# Shaping a minibinder for epoxyqueuosine reductase

The starting design is a 63-residue minibinder that rests its second and third helices against a bacterial epoxyqueuosine reductase.

Target sequence: MRCRTRPLRAPSASAAPSRSVASSSGNIRCPPMDYAALAARIRAWGAGLGFQAVGIADADLSAAEGRLAEWLELGWHGEMDYMARHGTLRARPAELSPGTLRVITCRMDYAPSLQEEWPALADGARAYVARYARGRDYHKVLRSRLQKLCDRIEAETGPFGHRVLCDSAPAMEVELAAKAGIGWRGKHTLLLAREAGSWFFLGEIYTSLPLPADAPASEHCGSCRQCIDICPTQAIQGPYRLDARRCISYLTIEHKSAIPEELRPLIGNRVYGCDDCQLVCPWNGFAQPSLEPDFQVRNRLDRATLVELFGWTESEFDARLRGSPIRRIGHERWLRNLAVGLGNAPRSDAVVAALRARSDHPSPLVREHVAWALERHERMAA

Starting binder: MSEEARREFEELVAKLRAARTNKEQLAWIKELHRFARDPAHAGFRERLRDALEYHLENKELER

Predicted complex (target, then binder):
């Protein structure tokens, strides 16, 4: 069950339209296809399109369906209504896209630098923005590359049934990638690759092609509990079990209302997303820097201060974060998150002045979090 | 792959195996990764994956 809060999806990016086999243009069908050879070419084409791994799984997610249902029943998805909206379609690829026999799942690495982040997390004057969100929004990159892969396949096979998925589309991406041998579902609920760690995005092509499926990956967390122990809000309830309502990624990205007051001190300086469970994972020492130009750091998001980011007007926020996944939370929630960070920052005249400058903000949400932050500094000064 | 590098790698693995806490484990894993990231030691990266895999499968830690 994928419990990490997903990056914000583009309004039109949750799933690409698929081509139906039944709507073929009358092209002459190819000779009997060697699907093993085709799978090998698909992997090579994927590598040329910037994917670091491509795997193929059968479409059966019955083993994961119960875990998804339990997670939803517990309400651990919080305000992520899209996780519940599609009913059983998440766990049943062939119901979402009739004719699906296989899932091609792809990995694209995103971290442009593997710099130590613990100093940034310990510097209370700095803002911490999760690695995946420091550059441009990945949805268009992944969807475009997956569609190009489909186009290459179609050039060889003729029309075939397929549907491109990434992000919060109704797909169980971690479960599919694990079945496809790309990695295993870690105790923190993200995918871990033995050769590459976890700093990557996943995307899928549901397909009617009877490609040979890869074997599932072995699990390699063993006795490790690093991610469970480090979680600042104890959102990881135990191995493989995440209450998203407590997760800092959820709280800063998906949660639309006031952040629960008891969780605000635990957020620290994390203003968009959270990387702690990934940073502590031993397998991330094998990660490689991404060379993807769109994922390069923009707007100093790897080192900006809380005061700097809090000072952005709405028009500056919109302009600077054009093409960033962050833009989707809007300036109101940006300020909410930064107010929490400023409340956790070391007291300084600059911090207090920045908070006071927004104490009369027209948003009740912003005012509440600014007031909380100012009160916290007043208590520390007493 | 030099004999000195092999000896250094084996010493670091032995220190990892001797770790008793999650903090000690993490520290030695970081040292091993630093060792293997040196281009002169690229040949040890798969050995490190194997050693990490074995360690996590077979070691219980004090908190």
């Amino acid at each position: 069950m994928r419990c990490r809060t997903r990056p914000l999806r583009a309004p039109s990016a949750s799933a690409a339209p698929s081509r139906s086999v039944a709507s073929s243009s009358g092209n002459i069908r190819c000779p009997p296809m060697d699907y093993a050879a085709l799978a090998a070419r698909i992997r090579a084409w994927g590598a040329g399109l910037g994917f670091q791994a491509v795997g193929i799984a059968d479409a059966d997610l019955s083993a994961a369906e119960g875990r998804l249902a339990e997670w939803l029943e517990l309400g651990w998805h919080g305000e992520m209504d899209y996780m519940a909206r599609h009913g059983t379609l998440r766990a049943r690829p062939a119901e979402l896209s009739p004719g699906t026999l296989r899932v091609i799942t792809c990995r694209m690495d995103y971290a442009p630098s593997l710099q130590e982040e613990w100093p940034a997390l310990a510097d209370g004057a700095r803002a911490y923005v999760a690695r995946y969100a420091r550059g441009r929004d990945y949805h268009k990159v992944l969807r475009s590359r997956l569609q190009k892969l489909c186009d290459r396949i179609e050039a060889e096979t003729g029309p075939f049934g397929h549907r491109v998925l990434c992000d919060s589309a109704p797909a169980m991406e971690v479960e599919l990638a694990a079945k496809a041998g790309i990695g295993w579902r870690g105790k923190h609920t993200l995918l871990l690759a033995r050769e590459a760690g976890s700093w990557f995005f996943l995307g899928e092509i549901y397909t009617s092609l009877p490609l040979p499926a890869d074997a599932p990956a072995s699990e390699h967390c063993g006795s490790c509990r690093q991610c469970i122990d480090i979680c600042p809000t104890q959102a990881i309830q135990g191995p493989y079990r995440l209450d998203a309502r407590r997760c800092i990624s959820y709280l800063t990205i998906e949660h639309k209302s006031a952040i629960p007051e008891e969780l605000r001190p635990l957020i620290g300086n994390r203003v968009y997303g959270c990387d702690d469970c990934q940073l502590v994972c031993p397998w991330n020492g094998f990660a490689q820097p991404s060379l993807e130009p769109d994922f390069q750091v923009r707007n100093r998001l790897d080192r900006a201060t809380l005061v700097e980011l809090f000072g952005w007007t709405e028009s500056e926020f919109d302009a600077r974060l054009r093409g960033s996944p962050i833009r989707r939370i809007g300036h109101e929630r940006w300020l909410r998150n930064l107010a929490v960070g400023l409340g956790n920052a070391p007291r300084s005249d600059a911090v207090v002045a920045a908070l006071r400058a927004r104490s009369d903000h027209p948003s009740p949400l912003v005012r509440e979090h600014v007031a909380w932050a100012l009160e916290r500094h007043e208590r520390m000064a007493a | 792959m030099s004999e000195e590098a092999r000896r250094e790698f084996e010493e670091l693995v032995a220190k990892l195996r001797a770790a008793r806490t999650n903090k000690e484990q993490l520290a030695w894993i970081k040292e091993l990764h630093r060792f293997a990231r040196d281009p002169a030691h690229a040949g040890f990266r798969e050995r490190l994956r194997d050693a990490l895999e074995y360690h996590l499968e077979n070691k219980e830690l004090e908190r």

All structures and binding effects described here are computed, and none comes from experiment. Residues numbered up to 63 below are the binder's, and those above 100 are the target's.

The binder's Ile29, Leu48, Leu52 and Leu56 cover a hydrophobic patch formed by the target's Pro282, Trp283 and Phe286. Acidic residues on helix 3 pair with Arg194, while Asn22 on helix 2 reaches Gln226 and Asp229. This is the first working design, and each variant is made from, and compared with, the working design of the moment.

## L26A

Problem: Leu26 on helix 2 lies against the target's Val280. What happens with alanine?

Solution: Predicted affinity is about the same, and the working design stays. Ala26 contacts Gln226 instead, suggesting that the Val280 contact contributes little.

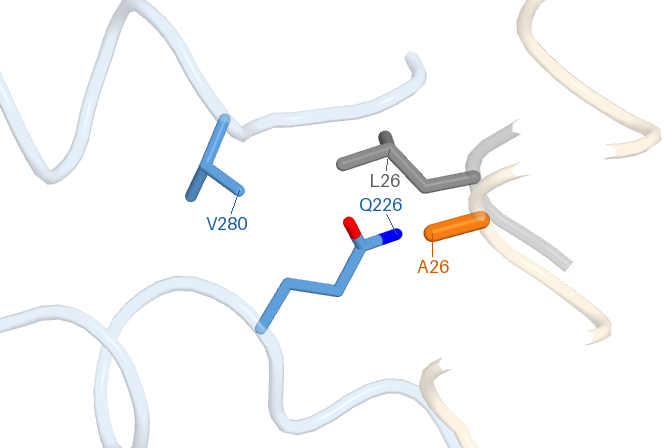
L26A beside the target's Gln226 and Val280, with the old side chain gray, the new one orange and target residues blue. Dashes in these pictures mark polar contacts in a single prediction; the text counts only contacts that most of the models share.

## E46M, L56D and E57S

Problem: On helix 3, Glu46 forms a salt bridge with Arg194, and Glu57 skims the loop around His220. Leu56 contacts Cys224 and Trp283, and its backbone hydrogen-bonds to Ser223. How does replacing all three fare?

Solution: The variant ranks far worse and is dropped. It cannot be placed reliably on the target. A charge in Leu56's hydrophobic site is a plausible cause, though no mutation is isolated.

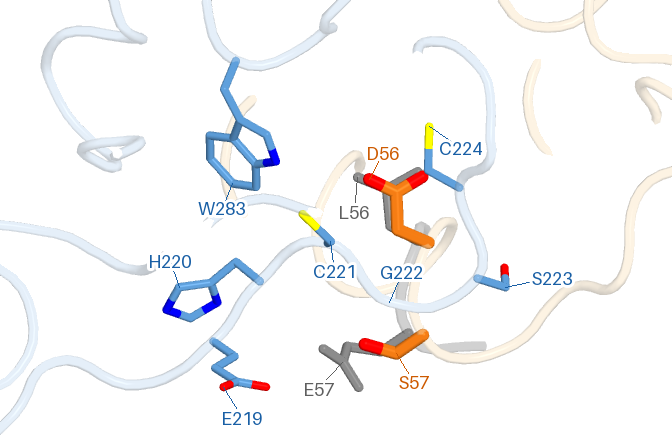
L56D and E57S near the target's His220, Ser223, Cys224 and Trp283.

## L52V

Problem: Leu52 on helix 3 sits against Pro282 and Trp283. What does valine do here?

Solution: It is predicted to be highly damaging, so leucine stays. Val52 touches Trp283 and Phe286 but loses Pro282, and Asn22 loses its hydrogen bond to Asp229. Valine is probably too short to fill the site, despite being hydrophobic.

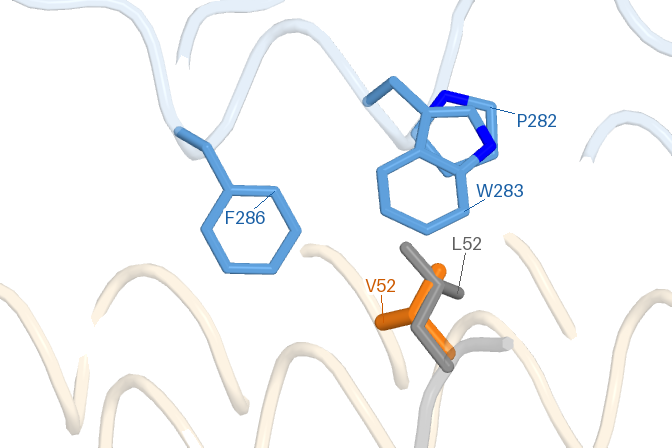
L52V with the target's Pro282, Trp283 and Phe286.

## E46S, L52K, E53F and L56R

Problem: Glu46 and Glu53 pair with Arg194, and Glu53 also contacts His220 and Trp283. Both leucines cover the hydrophobic patch. What follows from these mutations?

Solution: Predicted affinity is much lower, and the variant is discarded. No dependable binding arrangement emerges. Placing positive charges on the patch and removing salt bridges may both contribute.

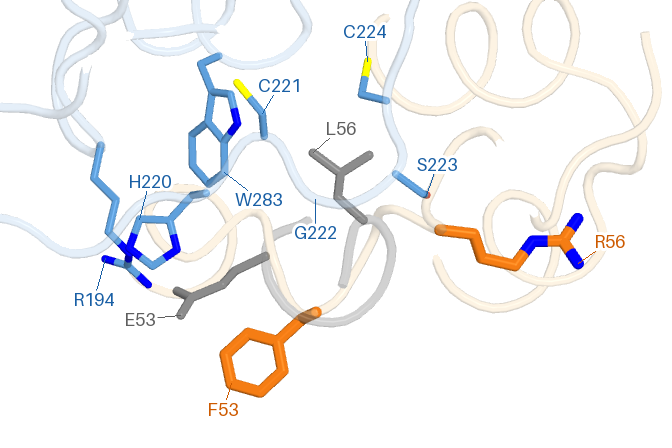
L56R and E53F overlaid on the earlier pose, near the target's Arg194, His220, Cys224 and Trp283.

## K30F, R45K, E53Q and E60P

Problem: Lys30 on helix 2 pairs with Glu116, and Glu53 with Arg194. Arg45 grazes Phe286, while loop residue Glu60 has no lasting contact. How does this variant rank?

Solution: It ranks better and becomes the working design. Gln53 hydrogen-bonds to Arg194 and His220 and stays against Trp283, while Leu26 gains contact with Gln226. Phe30, Lys45 and Pro60 only brush the target. The replaced salt bridges appear dispensable, but the contacts do not clearly explain the gain.

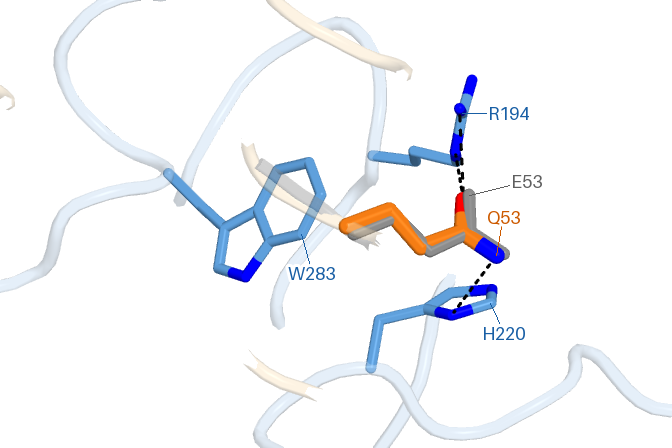
E53Q with the target's Arg194, His220 and Trp283.

## R37K

Problem: In the working design, Arg37 on helix 2 only grazes Gly285. What does lysine change?

Solution: The mutation is predicted to be tolerated, with no clear gain, and is not kept. Lys37 hydrogen-bonds to the Gly285 backbone, which seemingly adds little.

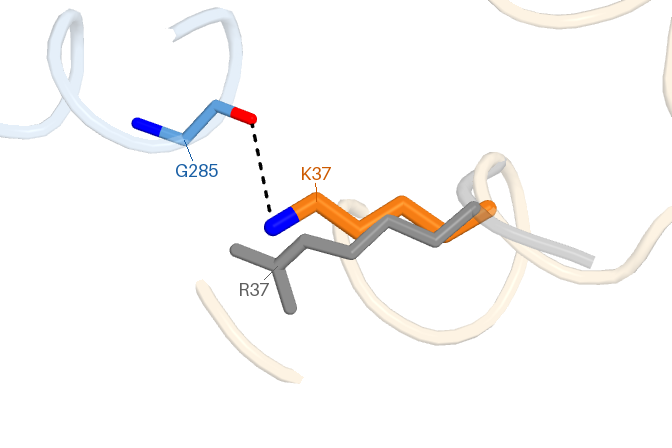
R37K beside the target's Gly285.

## R17K, N22Q and L48M

Problem: Arg17 on helix 1 has no lasting target contact. Asn22 hydrogen-bonds to Asp229 and, through its backbone, to Gln226. Leu48 on helix 3 rests on Phe286. What is the combined effect?

Solution: Predicted affinity is higher, and all three mutations carry forward. The Gln22 side chain bonds to Gln226 instead of Asp229, Met48 stays on Phe286, and Lys17 remains uninvolved. Gln25 gains a hydrogen bond to Gln226, Ile29 meets that residue too, and Phe30 reaches Trp118, although His33 loses contacts. Closer engagement of Gln226 may explain the gain, but no single mutation can be credited.

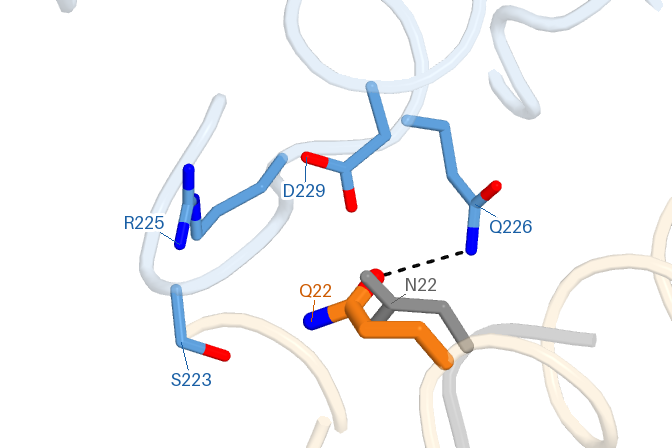
N22Q among the target's Ser223, Arg225, Gln226 and Asp229.

## F30I, A36T and L52E

Problem: On helix 2, Phe30 touches Trp118 and Ala36 touches Gly285. Leu52 still covers Pro282 and Trp283. How do these replacements fare?

Solution: Together they are predicted to be severely damaging and are dropped. The binder's position becomes uncertain. Burying a carboxylate at position 52 is the likeliest problem, given that even valine ranks far worse there.

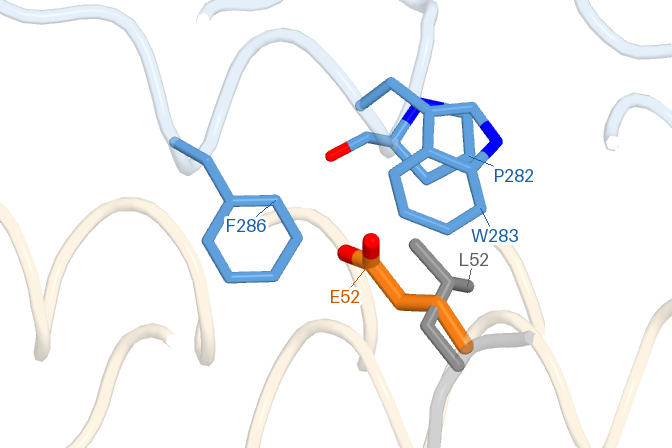
L52E overlaid on the earlier pose, with the target's Pro282, Trp283 and Phe286.

## R49Q, Q53E, L56F and P60E

Problem: Arg49 on helix 3 lies along Arg194, Glu195, Trp283 and Phe286, despite sharing Arg194's charge. Gln53 hydrogen-bonds to Arg194, Leu56 contacts Cys221, Cys224 and Trp283, and Pro60 skims Ser223. Where does this variant rank?

Solution: It ranks far worse, leaving the working design unchanged. Gln49 hydrogen-bonds to Arg194 and Glu53 forms a salt bridge with it, but positions 49 and 56 both lose Trp283. Helix 2 also loses contacts with Gln226 and Trp118. Better charge matching apparently cannot make up for poorer packing.

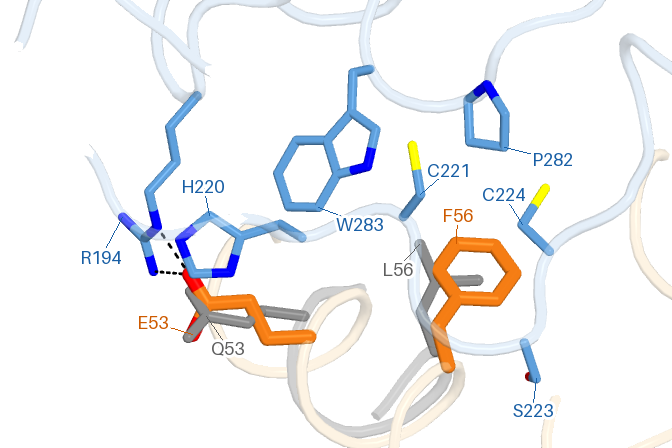
L56F and Q53E near the target's Arg194, His220, Cys224, Pro282 and Trp283.

## Q25F

Problem: Gln25 on helix 2 lies against Gln226 and hydrogen-bonds to it. What happens with phenylalanine?

Solution: The mutation is predicted to be advantageous and joins the working design. Phe25 contacts Cys224, Gln226 and Pro282, and Gln22 gains hydrogen bonds to the backbones of Ser223 and Arg225. The ring probably extends the hydrophobic interface enough to outweigh the lost hydrogen bond.

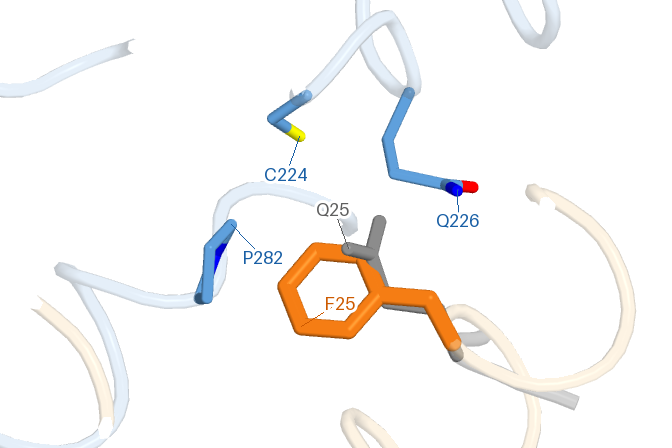
Q25F with the target's Cys224, Gln226 and Pro282.

## H33F, R49F, L56N and R63D

Problem: His33 on helix 2 hydrogen-bonds to the backbones of Cys281 and Gly285. Arg49 and Leu56 both touch Trp283, and the terminal Arg63 sits near the like-charged Arg225. What do these mutations do?

Solution: Predicted affinity is far lower, and none is kept. Asp63 pairs with Arg225, and Phe33 trades hydrogen bonds for packing. Neither Phe49 nor Asn56 retains Trp283, which again suggests that covering this tryptophan matters more than relieving repulsion.

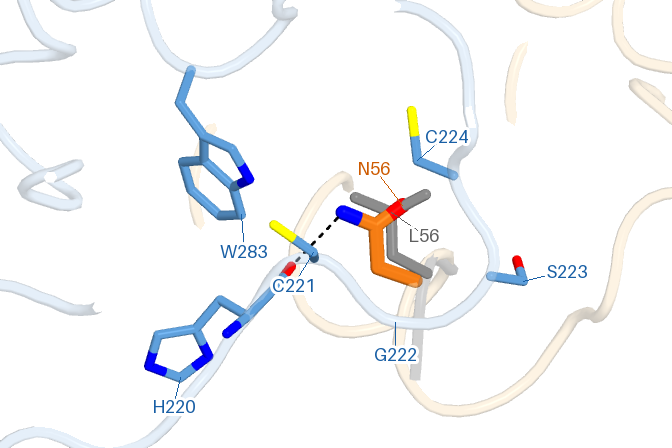
L56N beside the target's His220 to Cys224 loop and Trp283.

## Q22L, I29K, L52A and E57V

Problem: Gln22 hydrogen-bonds to Ser223, Arg225 and Gln226, and Glu57 to His220. Ile29 and Leu52 both lie against Pro282. How does this combination fare?

Solution: It ranks much worse and is set aside. The binder shifts, Leu22 makes only glancing contact, and Lys29 and Ala52 both leave Pro282. Lys29 bonds to the Leu279 backbone, and Val57's backbone to Ser223, but these probably cannot replace the lost central packing.

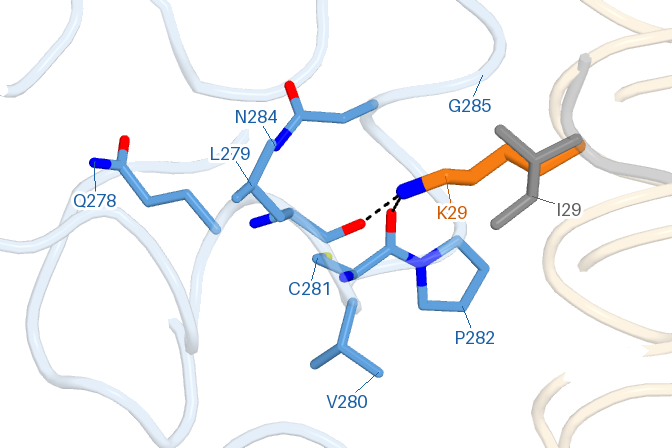
I29K near the target's Leu279, Pro282 and Gly285, with the earlier binder overlaid on the variant's pose.

## L32E

Problem: Leu32 on helix 2 contacts Pro282 and Phe286. What does glutamate do in its place?

Solution: The mutation is predicted to be strongly damaging, so Leu32 stays. Glu32 makes no lasting target contact, and His33 loses its packing against Asn284 and Gly285. A charged group is likely a poor match for this nonpolar surface.

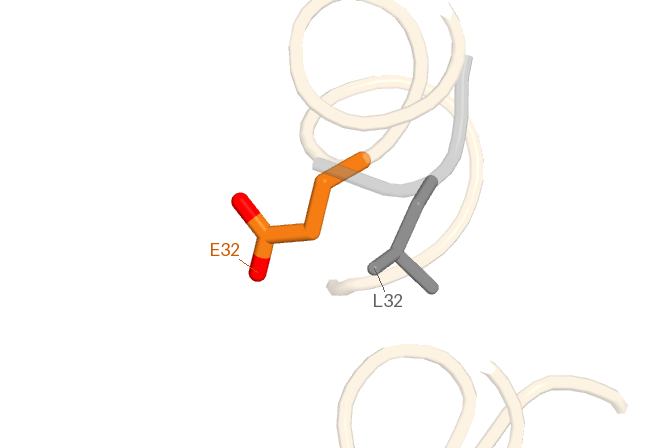
L32E, with the earlier binder overlaid on the variant's pose.

## R37K in a changed setting

Problem: Arg37 now forms a salt bridge with Glu116. How does lysine compare in this setting?

Solution: The ranking hardly moves, and arginine remains. Lys37 keeps the salt bridge and adds a hydrogen bond to the Leu114 backbone. Either positive side chain seems to serve.

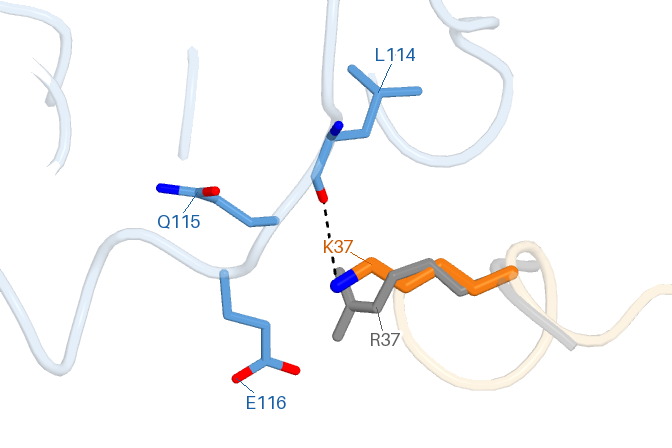
R37K with the target's Leu114, Gln115 and Glu116.

## F30W, H33F, K59Q and L61F

Problem: Phe30 touches Trp118, and His33 hydrogen-bonds to the target's backbone. In the binder's tail, Leu61 and the Lys59 backbone contact Ser223. What is the effect of changing all four?

Solution: The set is predicted to be tolerated but is not adopted. Trp30 touches Trp118 and Val280, Phe33 lies against Pro282, Asn284 and Gly285, and the tail still holds Ser223. Added packing may offset the lost hydrogen bonds.

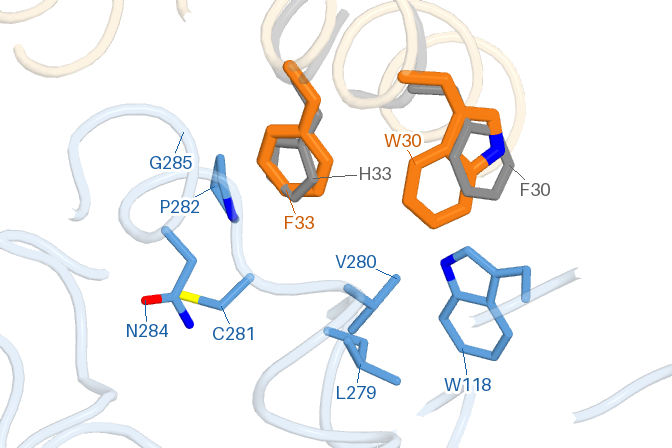
H33F and F30W near the target's Trp118, Val280, Pro282, Asn284 and Gly285.

## Q53Y

Problem: Gln53 hydrogen-bonds to Arg194 and rests against His220 and Trp283. What happens with tyrosine?

Solution: Predicted affinity is essentially unchanged, and Gln53 stays. Tyr53 keeps His220 and Trp283 but loses the Arg194 bond, which therefore seems dispensable. Leu56 also loses Trp283, so that loss alone need not be costly, perhaps because the tyrosine ring helps cover the tryptophan.

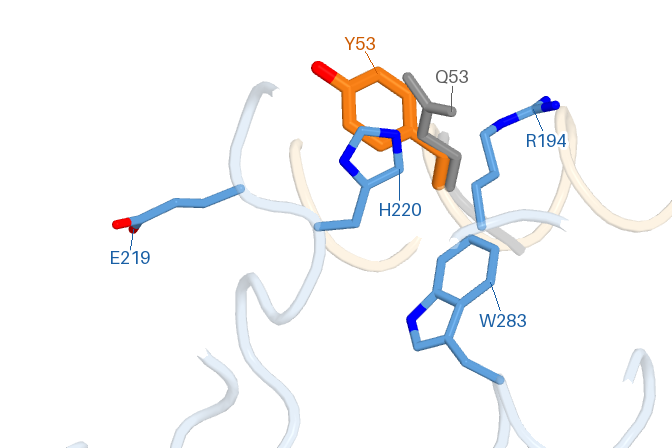
Q53Y with the target's Arg194, Glu219, His220 and Trp283.

## The resulting design

The best design is the one produced by Q25F, which also carries R17K, N22Q, K30F, R45K, L48M, E53Q and E60P. It ranks far better than the start, and its interface is predicted with confidence.

Final binder: MSEEARREFEELVAKLKAARTQKEFLAWIFELHRFARDPAHAGFKERMRDALQYHLENKPLER

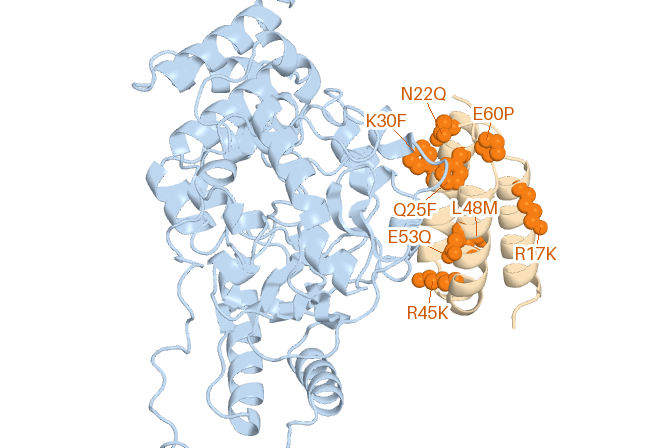
The whole final complex, with the target pale blue, the binder pale orange and side chains that differ from the start as orange spheres.

## What this target wants

The predictions favor well-fitted hydrophobic side chains over the target's Pro282, Trp283 and Phe286. Single mutations give the clearest support for the binder's Leu52, Leu32 and Phe25. Leu56, Ile29 and Arg49 also look worth keeping, though they are only replaced in combinations.

Around this core, the favored design uses Gln22 to hydrogen-bond at Gln226 and the nearby backbone, Met48 to cover Phe286, and Glu46 and Asp50 to pair with Arg194. There is room for alanine at binder position 26, aromatic rings at 30, 33 and 53, and either lysine or arginine at 37.

The predictions argue against shortening Leu52, placing charges on the hydrophobic patch, or giving up central packing to gain a salt bridge at the edge.